Fitting an Antibody to a Charged Helical Surface

A protein surface that mixes charged and nonpolar groups poses a chemical problem: a binder must cover the nonpolar parts without stripping water from charges it cannot pair. The DUF2384 domain-containing protein from Bosea presented such a site, largely helical, with acidic and basic side chains among leucines and aromatic rings. All structures and binding effects described here were computational predictions rather than laboratory measurements.

Target sequence: MTEKFRHRSVVKNLSPEEAGQVILSIIEPRFASADVAYAWFRSEPLTGLSGRSALQLIAEGRAEAFLEYVEAIDAGVYA

Starting antibody Fv: VH: EVQLVESGGGLVQPGGSLRLSCAASGFTFKYFSIHWVRQAPGKGLEWVARIQISNGNTRYADSVKGRFTISADTSKNTAYLQMNSLRAEDTAVYYCAKDLIVGGLGGMDVWGQGTLVTVSS VL: DIQMTQSPSSLSASVGDRVTITCRASQDLTDNGLDGLAWYQQKPGKAPKLLIYWASTLKSGVPSRFSGSGSGTDFTLTISSLQPEDFATYYCQQTYSDPFTFGQGTKVEIK

The two are predicted to dock like this:
Amino acid sequence: MTEKFRHRSVVKNLSPEEAGQVILSIIEPRFASADVAYAWFRSEPLTGLSGRSALQLIAEGRAEAFLEYVEAIDAGVYA
Amino acid sequence: EVQLVESGGGLVQPGGSLRLSCAASGFTFKYFSIHWVRQAPGKGLEWVARIQISNGNTRYADSVKGRFTISADTSKNTAYLQMNSLRAEDTAVYYCAKDLIVGGLGGMDVWGQGTLVTVSS
Amino acid sequence: DIQMTQSPSSLSASVGDRVTITCRASQDLTDNGLDGLAWYQQKPGKAPKLLIYWASTLKSGVPSRFSGSGSGTDFTLTISSLQPEDFATYYCQQTYSDPFTFGQGTKVEIK
């Protein structure tokens, strides 16, 4: 998990559909269920990213910025 | 390598039943919804049903509600369509497909080859 | 249910032609800046193939001569220079809410 974040290039140059699958695999273990992860992925506004959801960031080609945000959360910046 | 394979189609009389299977491989099954889409001979595509694998939630087209049941077995990476009380108008090629990104408004990126269901006396 | 109306139902075209197919939804398909609209190509005896999703995003591996445009209720698929392998039936689908309805299809034929 942590190694994937330090190598956020794992989503570099991926299509939105490819990046989405990678990102779901990264975030899903952080949630009580895949269902909760999906609701978050689609709809949860990310305050530090102008209120975009993870899905919106992927659609905008900003999957790397999303992984930076998750890394900040893991470092305890956003409890 | 991502693949969906349908099976279970065949000839059945009106009022009869069939169960279709959709075997999935090459992707993480629980991250997606599986859809069934049918196409009557010479006709367009008609969405039939879906199941969200993660929570088991199902949805159906009005034309099949109460007669068809979609389900999944995550241990076998397989979705099913149980079709009861079949009618002539259910005659079609049945495709299973996975959504491109769960909940993401994207279409269906991987489709099986289709399995033919013929309802005729 | 959201109704999807494609136009035209069929067209004849030559290799090299610019082809335009339209799709109209009975309600707005926009959700948080993304349009729930997909385009598919289907050849006889084959499953549909996804070309475009989110109205304008090209599926990876699809040739760049295909493009999608529009938003809200009015959408367009364009083939900039028709190739022999592009003779097929094309469908739009709203992916906004179930039931995820398809347009009736547009058959693109030679000449």

Numbering runs sequentially along each chain. Antibody residues are labeled VH or VL, and unlabeled residues belong to the target. Each mutant was compared with the parent, meaning the best design up to that point.

In the starting model, VH CDR-H1 lay against Gln21, Leu24, Ser25 and Glu28, while CDR-H3 reached from Glu17 to Arg42. VL Tyr53, VL Lys59 and VL Ser60 gathered around Glu17, and VL Leu34 and VL Trp54 covered Leu55 and Ala59.

The first mutant, VL G33D, would probably leave binding untouched. The glycine had only grazed Gln56, whereas the aspartate formed a salt bridge with target Arg52. Meanwhile VH Ile101 lost its contact with Leu55. An exposed ion pair may barely repay the cost of shedding water. The parent was kept.

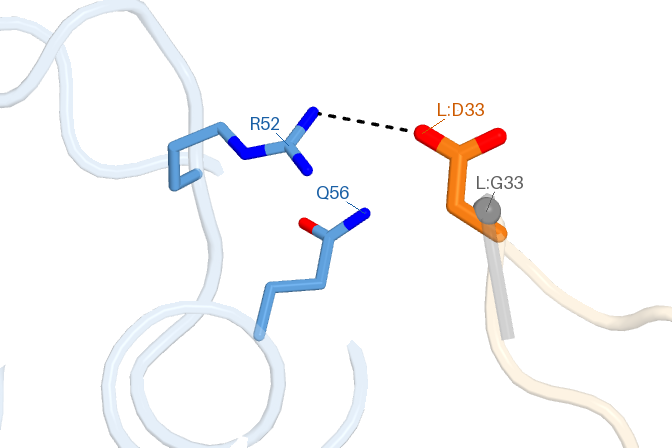
VL G33D near target Arg52 and Gln56, with the old side chain gray, the new one orange and target residues blue. Dashes in these pictures mark polar contacts in a single prediction; the discussion ignores those that don't recur across predictions.

After VH Q52R, VL N32L and VL G33D together, predicted binding improved. VL Leu32 kept the asparagine's backbone hydrogen bond to Gln56 and added packing against Arg42 and Gln56, whose side chains have nonpolar stems. VL Asp33 again paired with target Arg52, while VH Arg52, like the glutamine before it, hardly reached Asp35. The credit could not be divided from this mutant alone. It became the parent.

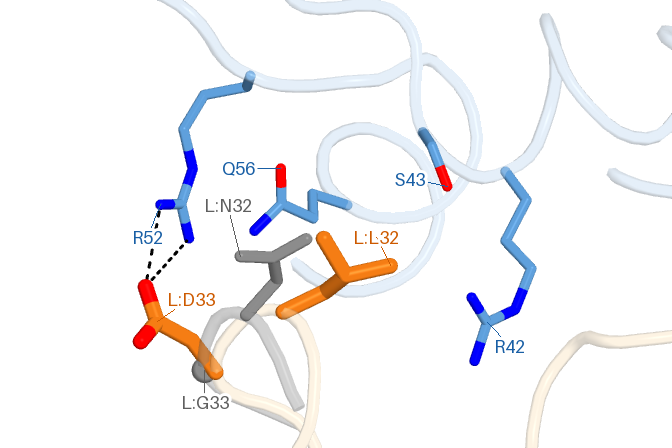
VL N32L and VL G33D with target Arg42, Ser43, Arg52 and Gln56.

The modeled complex suggested that VH G104D tightened binding. Where glycine had brushed Leu55, aspartate formed a salt bridge with Arg42. VH Gly103 lost its backbone hydrogen bond to that arginine, but VH Tyr31 and VH Ser54 gained packing. Charge pairing plausibly outweighed the loss, and the change was carried forward.

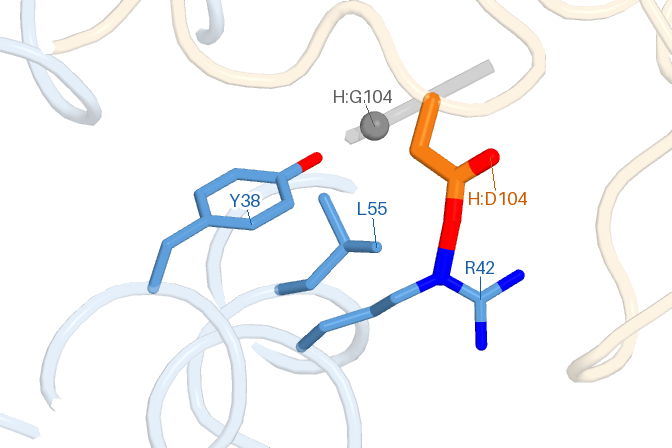
VH G104D with target Tyr38, Arg42 and Leu55.

With VH F32Y, binding would probably stay about the same. The phenylalanine had scarcely touched Gln21, and the tyrosine both packed against it and hydrogen-bonded to it. That bond may simply have replaced one to water. The change was not retained.

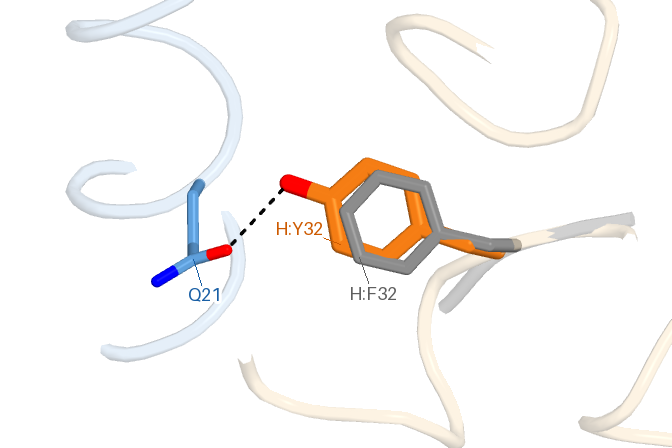
VH F32Y beside target Gln21.

Predicted binding deteriorated after VH Y31R. The tyrosine had packed on Leu24, Ser25, Glu28 and Ala34 and hydrogen-bonded to Glu28. Arginine packed only on Ser25 and formed a salt bridge with Glu28, while VH Lys30 lost its own. Apparently the ring's broad coverage had been given up merely to relocate an ion pair.

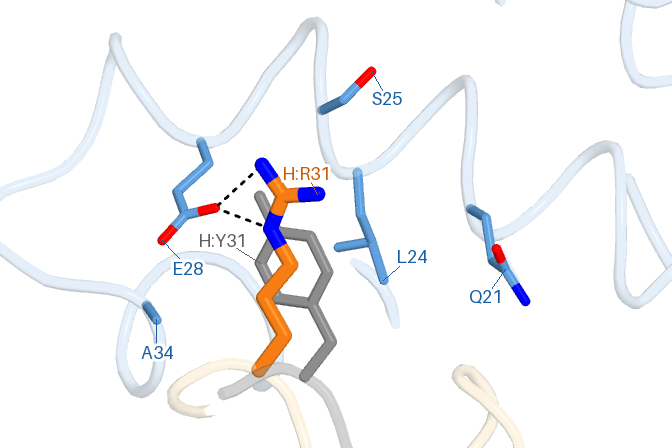
VH Y31R with target Leu24, Ser25, Glu28 and Ala34.

The model indicated that the reversion VL L32N loosened binding. The backbone hydrogen bond to Gln56 survived, but the packing against Arg42 and Gln56 disappeared. This isolated a contribution from the leucine, most likely through nonpolar contact.

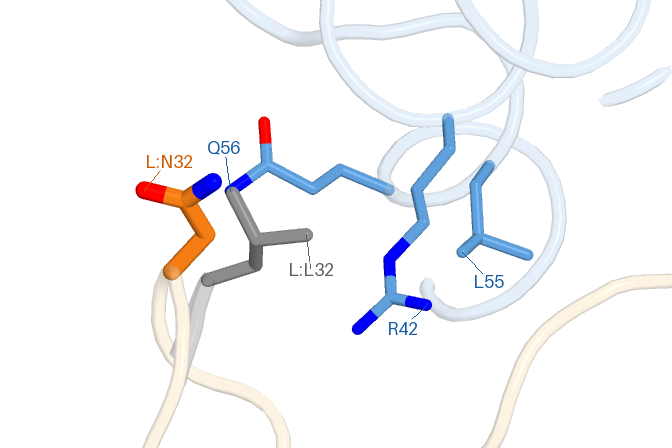
VL L32N with target Arg42, Leu55 and Gln56.

VL L32H would probably compromise binding severely. Histidine kept neither the packing nor the backbone hydrogen bond, and made only glancing contact with Gln56. A rigid, polar ring seemed poorly suited to the leucine's place.

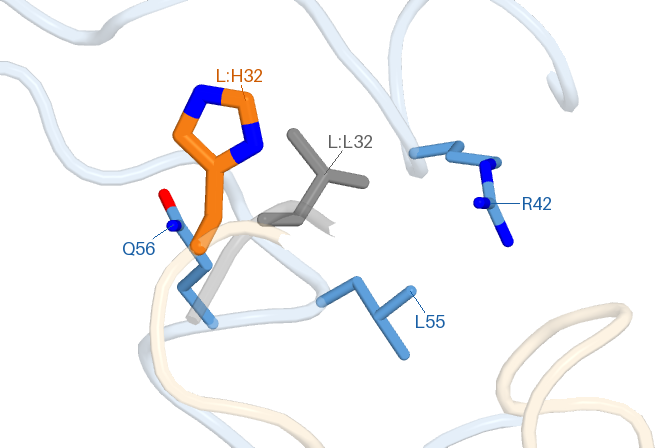
VL L32H with target Arg42, Leu55 and Gln56.

Computed binding also declined after VL L32F. Phenylalanine preserved the leucine's contacts and reached Ser43 as well, so the contacts alone did not explain the result. Shape may have mattered here as well as hydrophobicity.

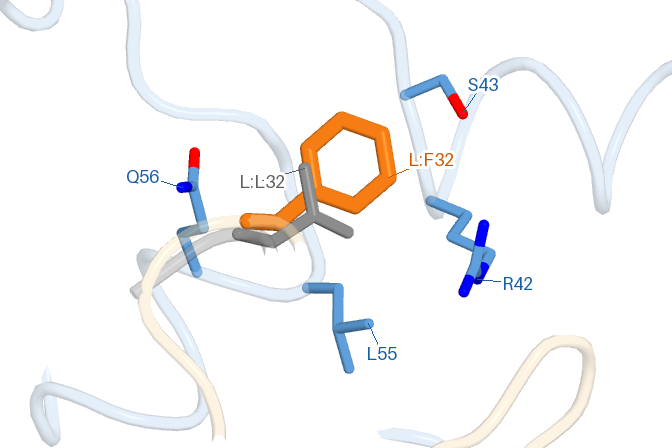
VL L32F with target Arg42, Ser43 and Gln56.

Modeling suggested that VH L100G, VH I101G and VL L32N together greatly weakened binding. The mutant could not be placed reliably on the target. It lacked side chains that had packed on Glu17, Arg42 and Gln56, and the glycines may have made CDR-H3 more flexible. The reversion had been less damaging alone, which implicated the glycines without distinguishing between them.

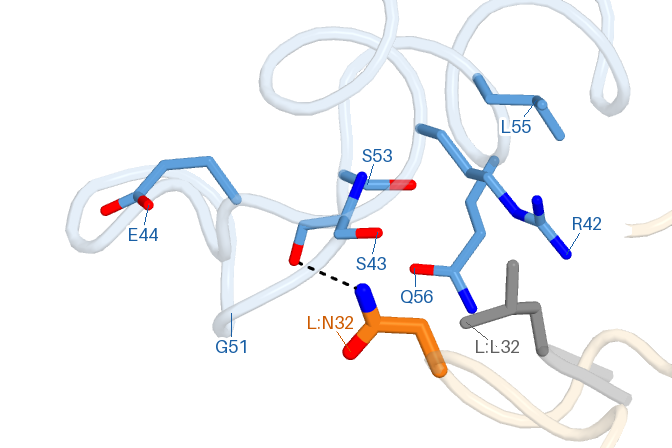
VL L32N, one of the combined changes, near target Arg42, Ser43 and Gln56.

If VH I101V were made, binding would probably remain comparable. The isoleucine had packed on Glu17, whereas valine touched Leu24 and Phe41, and VH Arg52 gained contact with Tyr38. Either branched side chain appeared acceptable, and the parent stood.

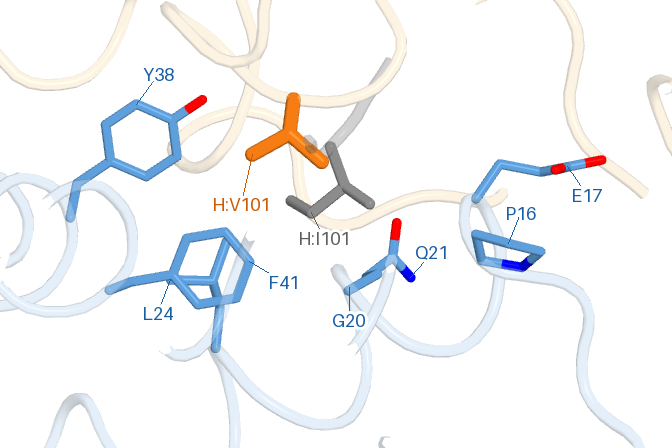
VH I101V with target Glu17, Leu24 and Phe41.

Predicted binding fell sharply after VL L32W, and no dependable arrangement of the complex emerged. The indole was perhaps too bulky for the space that leucine occupied against Arg42 and Gln56.

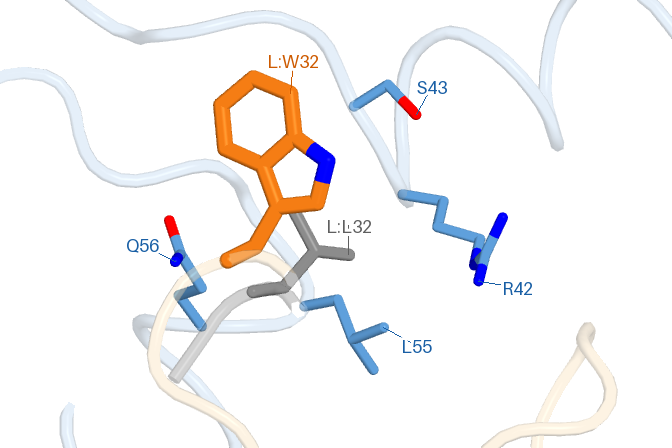
VL L32W with target Arg42, Ser43 and Gln56.

The calculations suggested that VL D31Y loosened binding greatly, leaving the antibody's position uncertain. The aspartate had formed a salt bridge with Arg42. A large neutral ring could not supply that charge and may also have crowded the loop.

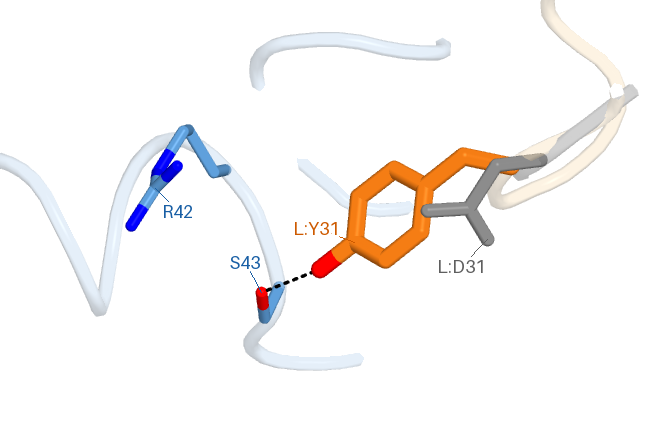
VL D31Y near target Arg42 and Ser43.

VL Y53L would probably impair binding badly. This framework tyrosine had packed on Glu17 and hydrogen-bonded to both its side chain and its backbone. The mutant yielded no trustworthy complex, perhaps because leucine offered neither the reach nor the hydroxyl.

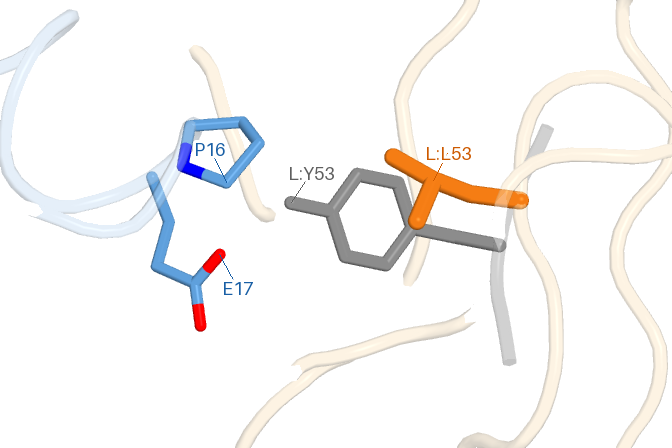
VL Y53L near target Pro16 and Glu17.

After VH K30Y, computed binding worsened. The lysine's salt bridge with Glu28 gave way to packing on Ala34. Contact with so small a side chain was probably poor compensation for the lost charge pair.

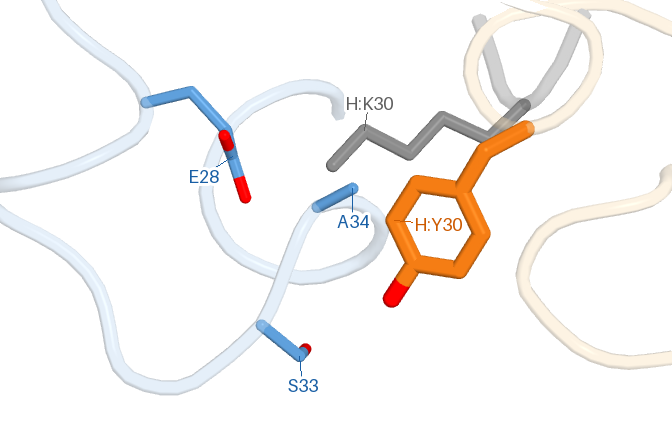
VH K30Y with target Glu28, Ser33 and Ala34.

The modeling indicated that VH F27S, VH Y31Q and VL Y53N together weakened binding drastically. No reliable binding geometry was found. VH Phe27 had only skimmed Gln21, but the tyrosines had engaged the Leu24 to Glu28 stretch and Glu17, respectively. Losing those rings was a plausible cause, although no single change could be blamed.

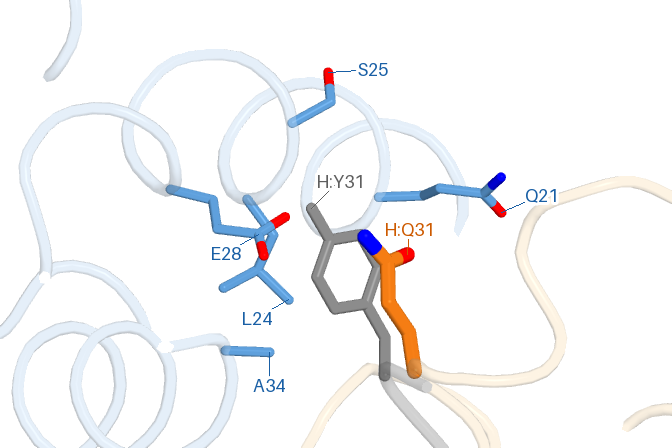
VH Y31Q laid onto the parent's pose, with target Leu24, Ser25, Glu28 and Ala34.

With VH D104V, binding would probably suffer. Valine packed on Arg42 and Leu55 but forfeited the salt bridge, while VH Ser54 and VH Ile101 lost contact with Asp35 and Glu17, respectively. Since both glycine and valine trailed aspartate, negative charge seemed to be what this position rewarded.

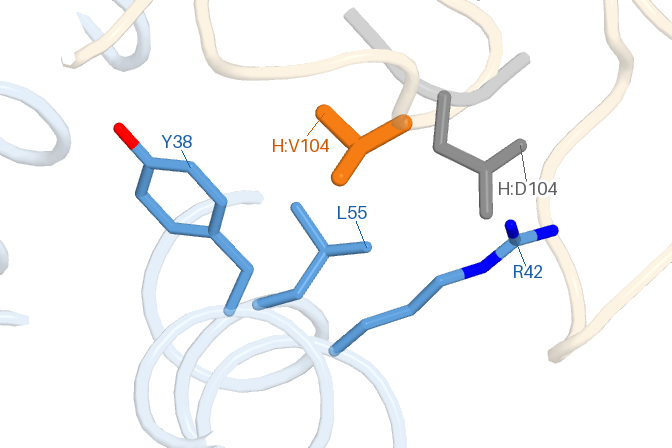
VH D104V with target Tyr38, Arg42 and Leu55.

Predicted binding improved after VH L100V. Valine packed on Glu17 just as leucine had, and VH Thr28 gained a backbone hydrogen bond to Gln21. The shorter side chain may have let the neighboring loop settle closer. This mutant became the parent.

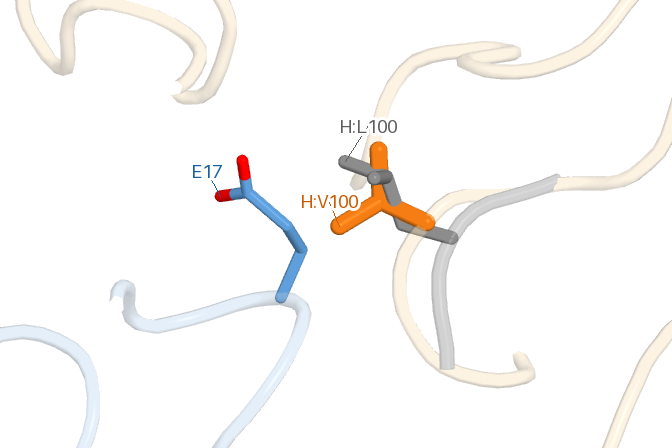
VH L100V beside target Glu17.

The modeled complex suggested that VH G103L, VH L105G and VL Y53F together loosened binding markedly. VH Leu103 packed on Tyr38 in place of the glycine's backbone hydrogen bond, and VH Gly105 lost the leucine's faint contacts with Arg42 and Leu55. VL Phe53 still packed on Glu17 but no longer hydrogen-bonded to it. Packing on Phe41 and Pro16 disappeared, while contacts with Gly20 and Gln21 were gained. The lost hydrogen bonds may have mattered, but the changes were not separated.

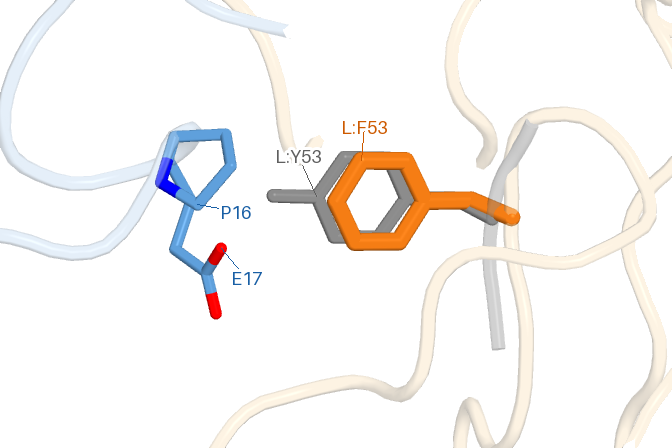
VL Y53F, one of the combined changes, near target Pro16 and Glu17.

The best design overall carried VH Q52R, VH L100V, VH G104D, VL N32L and VL G33D. It was predicted to bind far better than the starting antibody, although its modeled interface was only moderately certain.

Final sequence: VH: EVQLVESGGGLVQPGGSLRLSCAASGFTFKYFSIHWVRQAPGKGLEWVARIRISNGNTRYADSVKGRFTISADTSKNTAYLQMNSLRAEDTAVYYCAKDVIVGDLGGMDVWGQGTLVTVSS VL: DIQMTQSPSSLSASVGDRVTITCRASQDLTDLDLDGLAWYQQKPGKAPKLLIYWASTLKSGVPSRFSGSGSGTDFTLTISSLQPEDFATYYCQQTYSDPFTFGQGTKVEIK

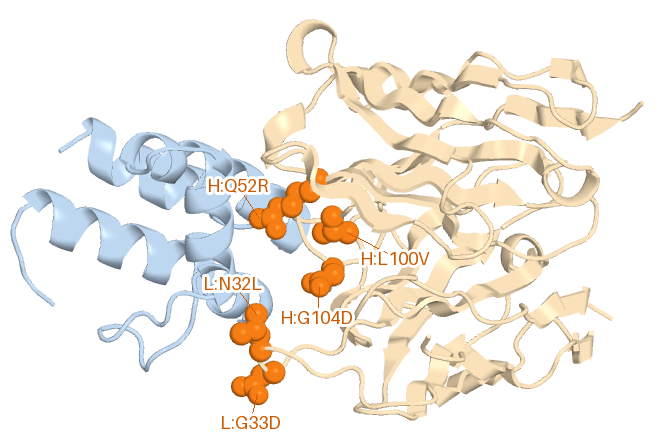
The final complex, with the target pale blue, the antibody pale orange and side chains that differ from the start shown as orange spheres.

For this target, the predictions favored aspartates at VL 31 and VH 104 facing Arg42, with leucine at VL 32 against Arg42 and Gln56. They favored tyrosine at VL 53 to hydrogen-bond with Glu17, tyrosine at VH 31 to cover Leu24, Ser25 and Glu28, and lysine at VH 30 to pair with Glu28. Compact branched side chains suited CDR-H3, with valine at VH 100 and isoleucine or valine at VH 101. VL Leu34 and VL Trp54 covered Leu55 and Ala59 in the final model, but were never varied.

The predictions argued against polar or aromatic residues at VL 32, against replacing either interface tyrosine at VH 31 or VL 53, and against trading the salt bridges to Arg42 or Glu28 for packing. Extra polar contacts to Gln21 through VH 32, or to target Arg52 through VL 33, offered no clear predicted gain on their own.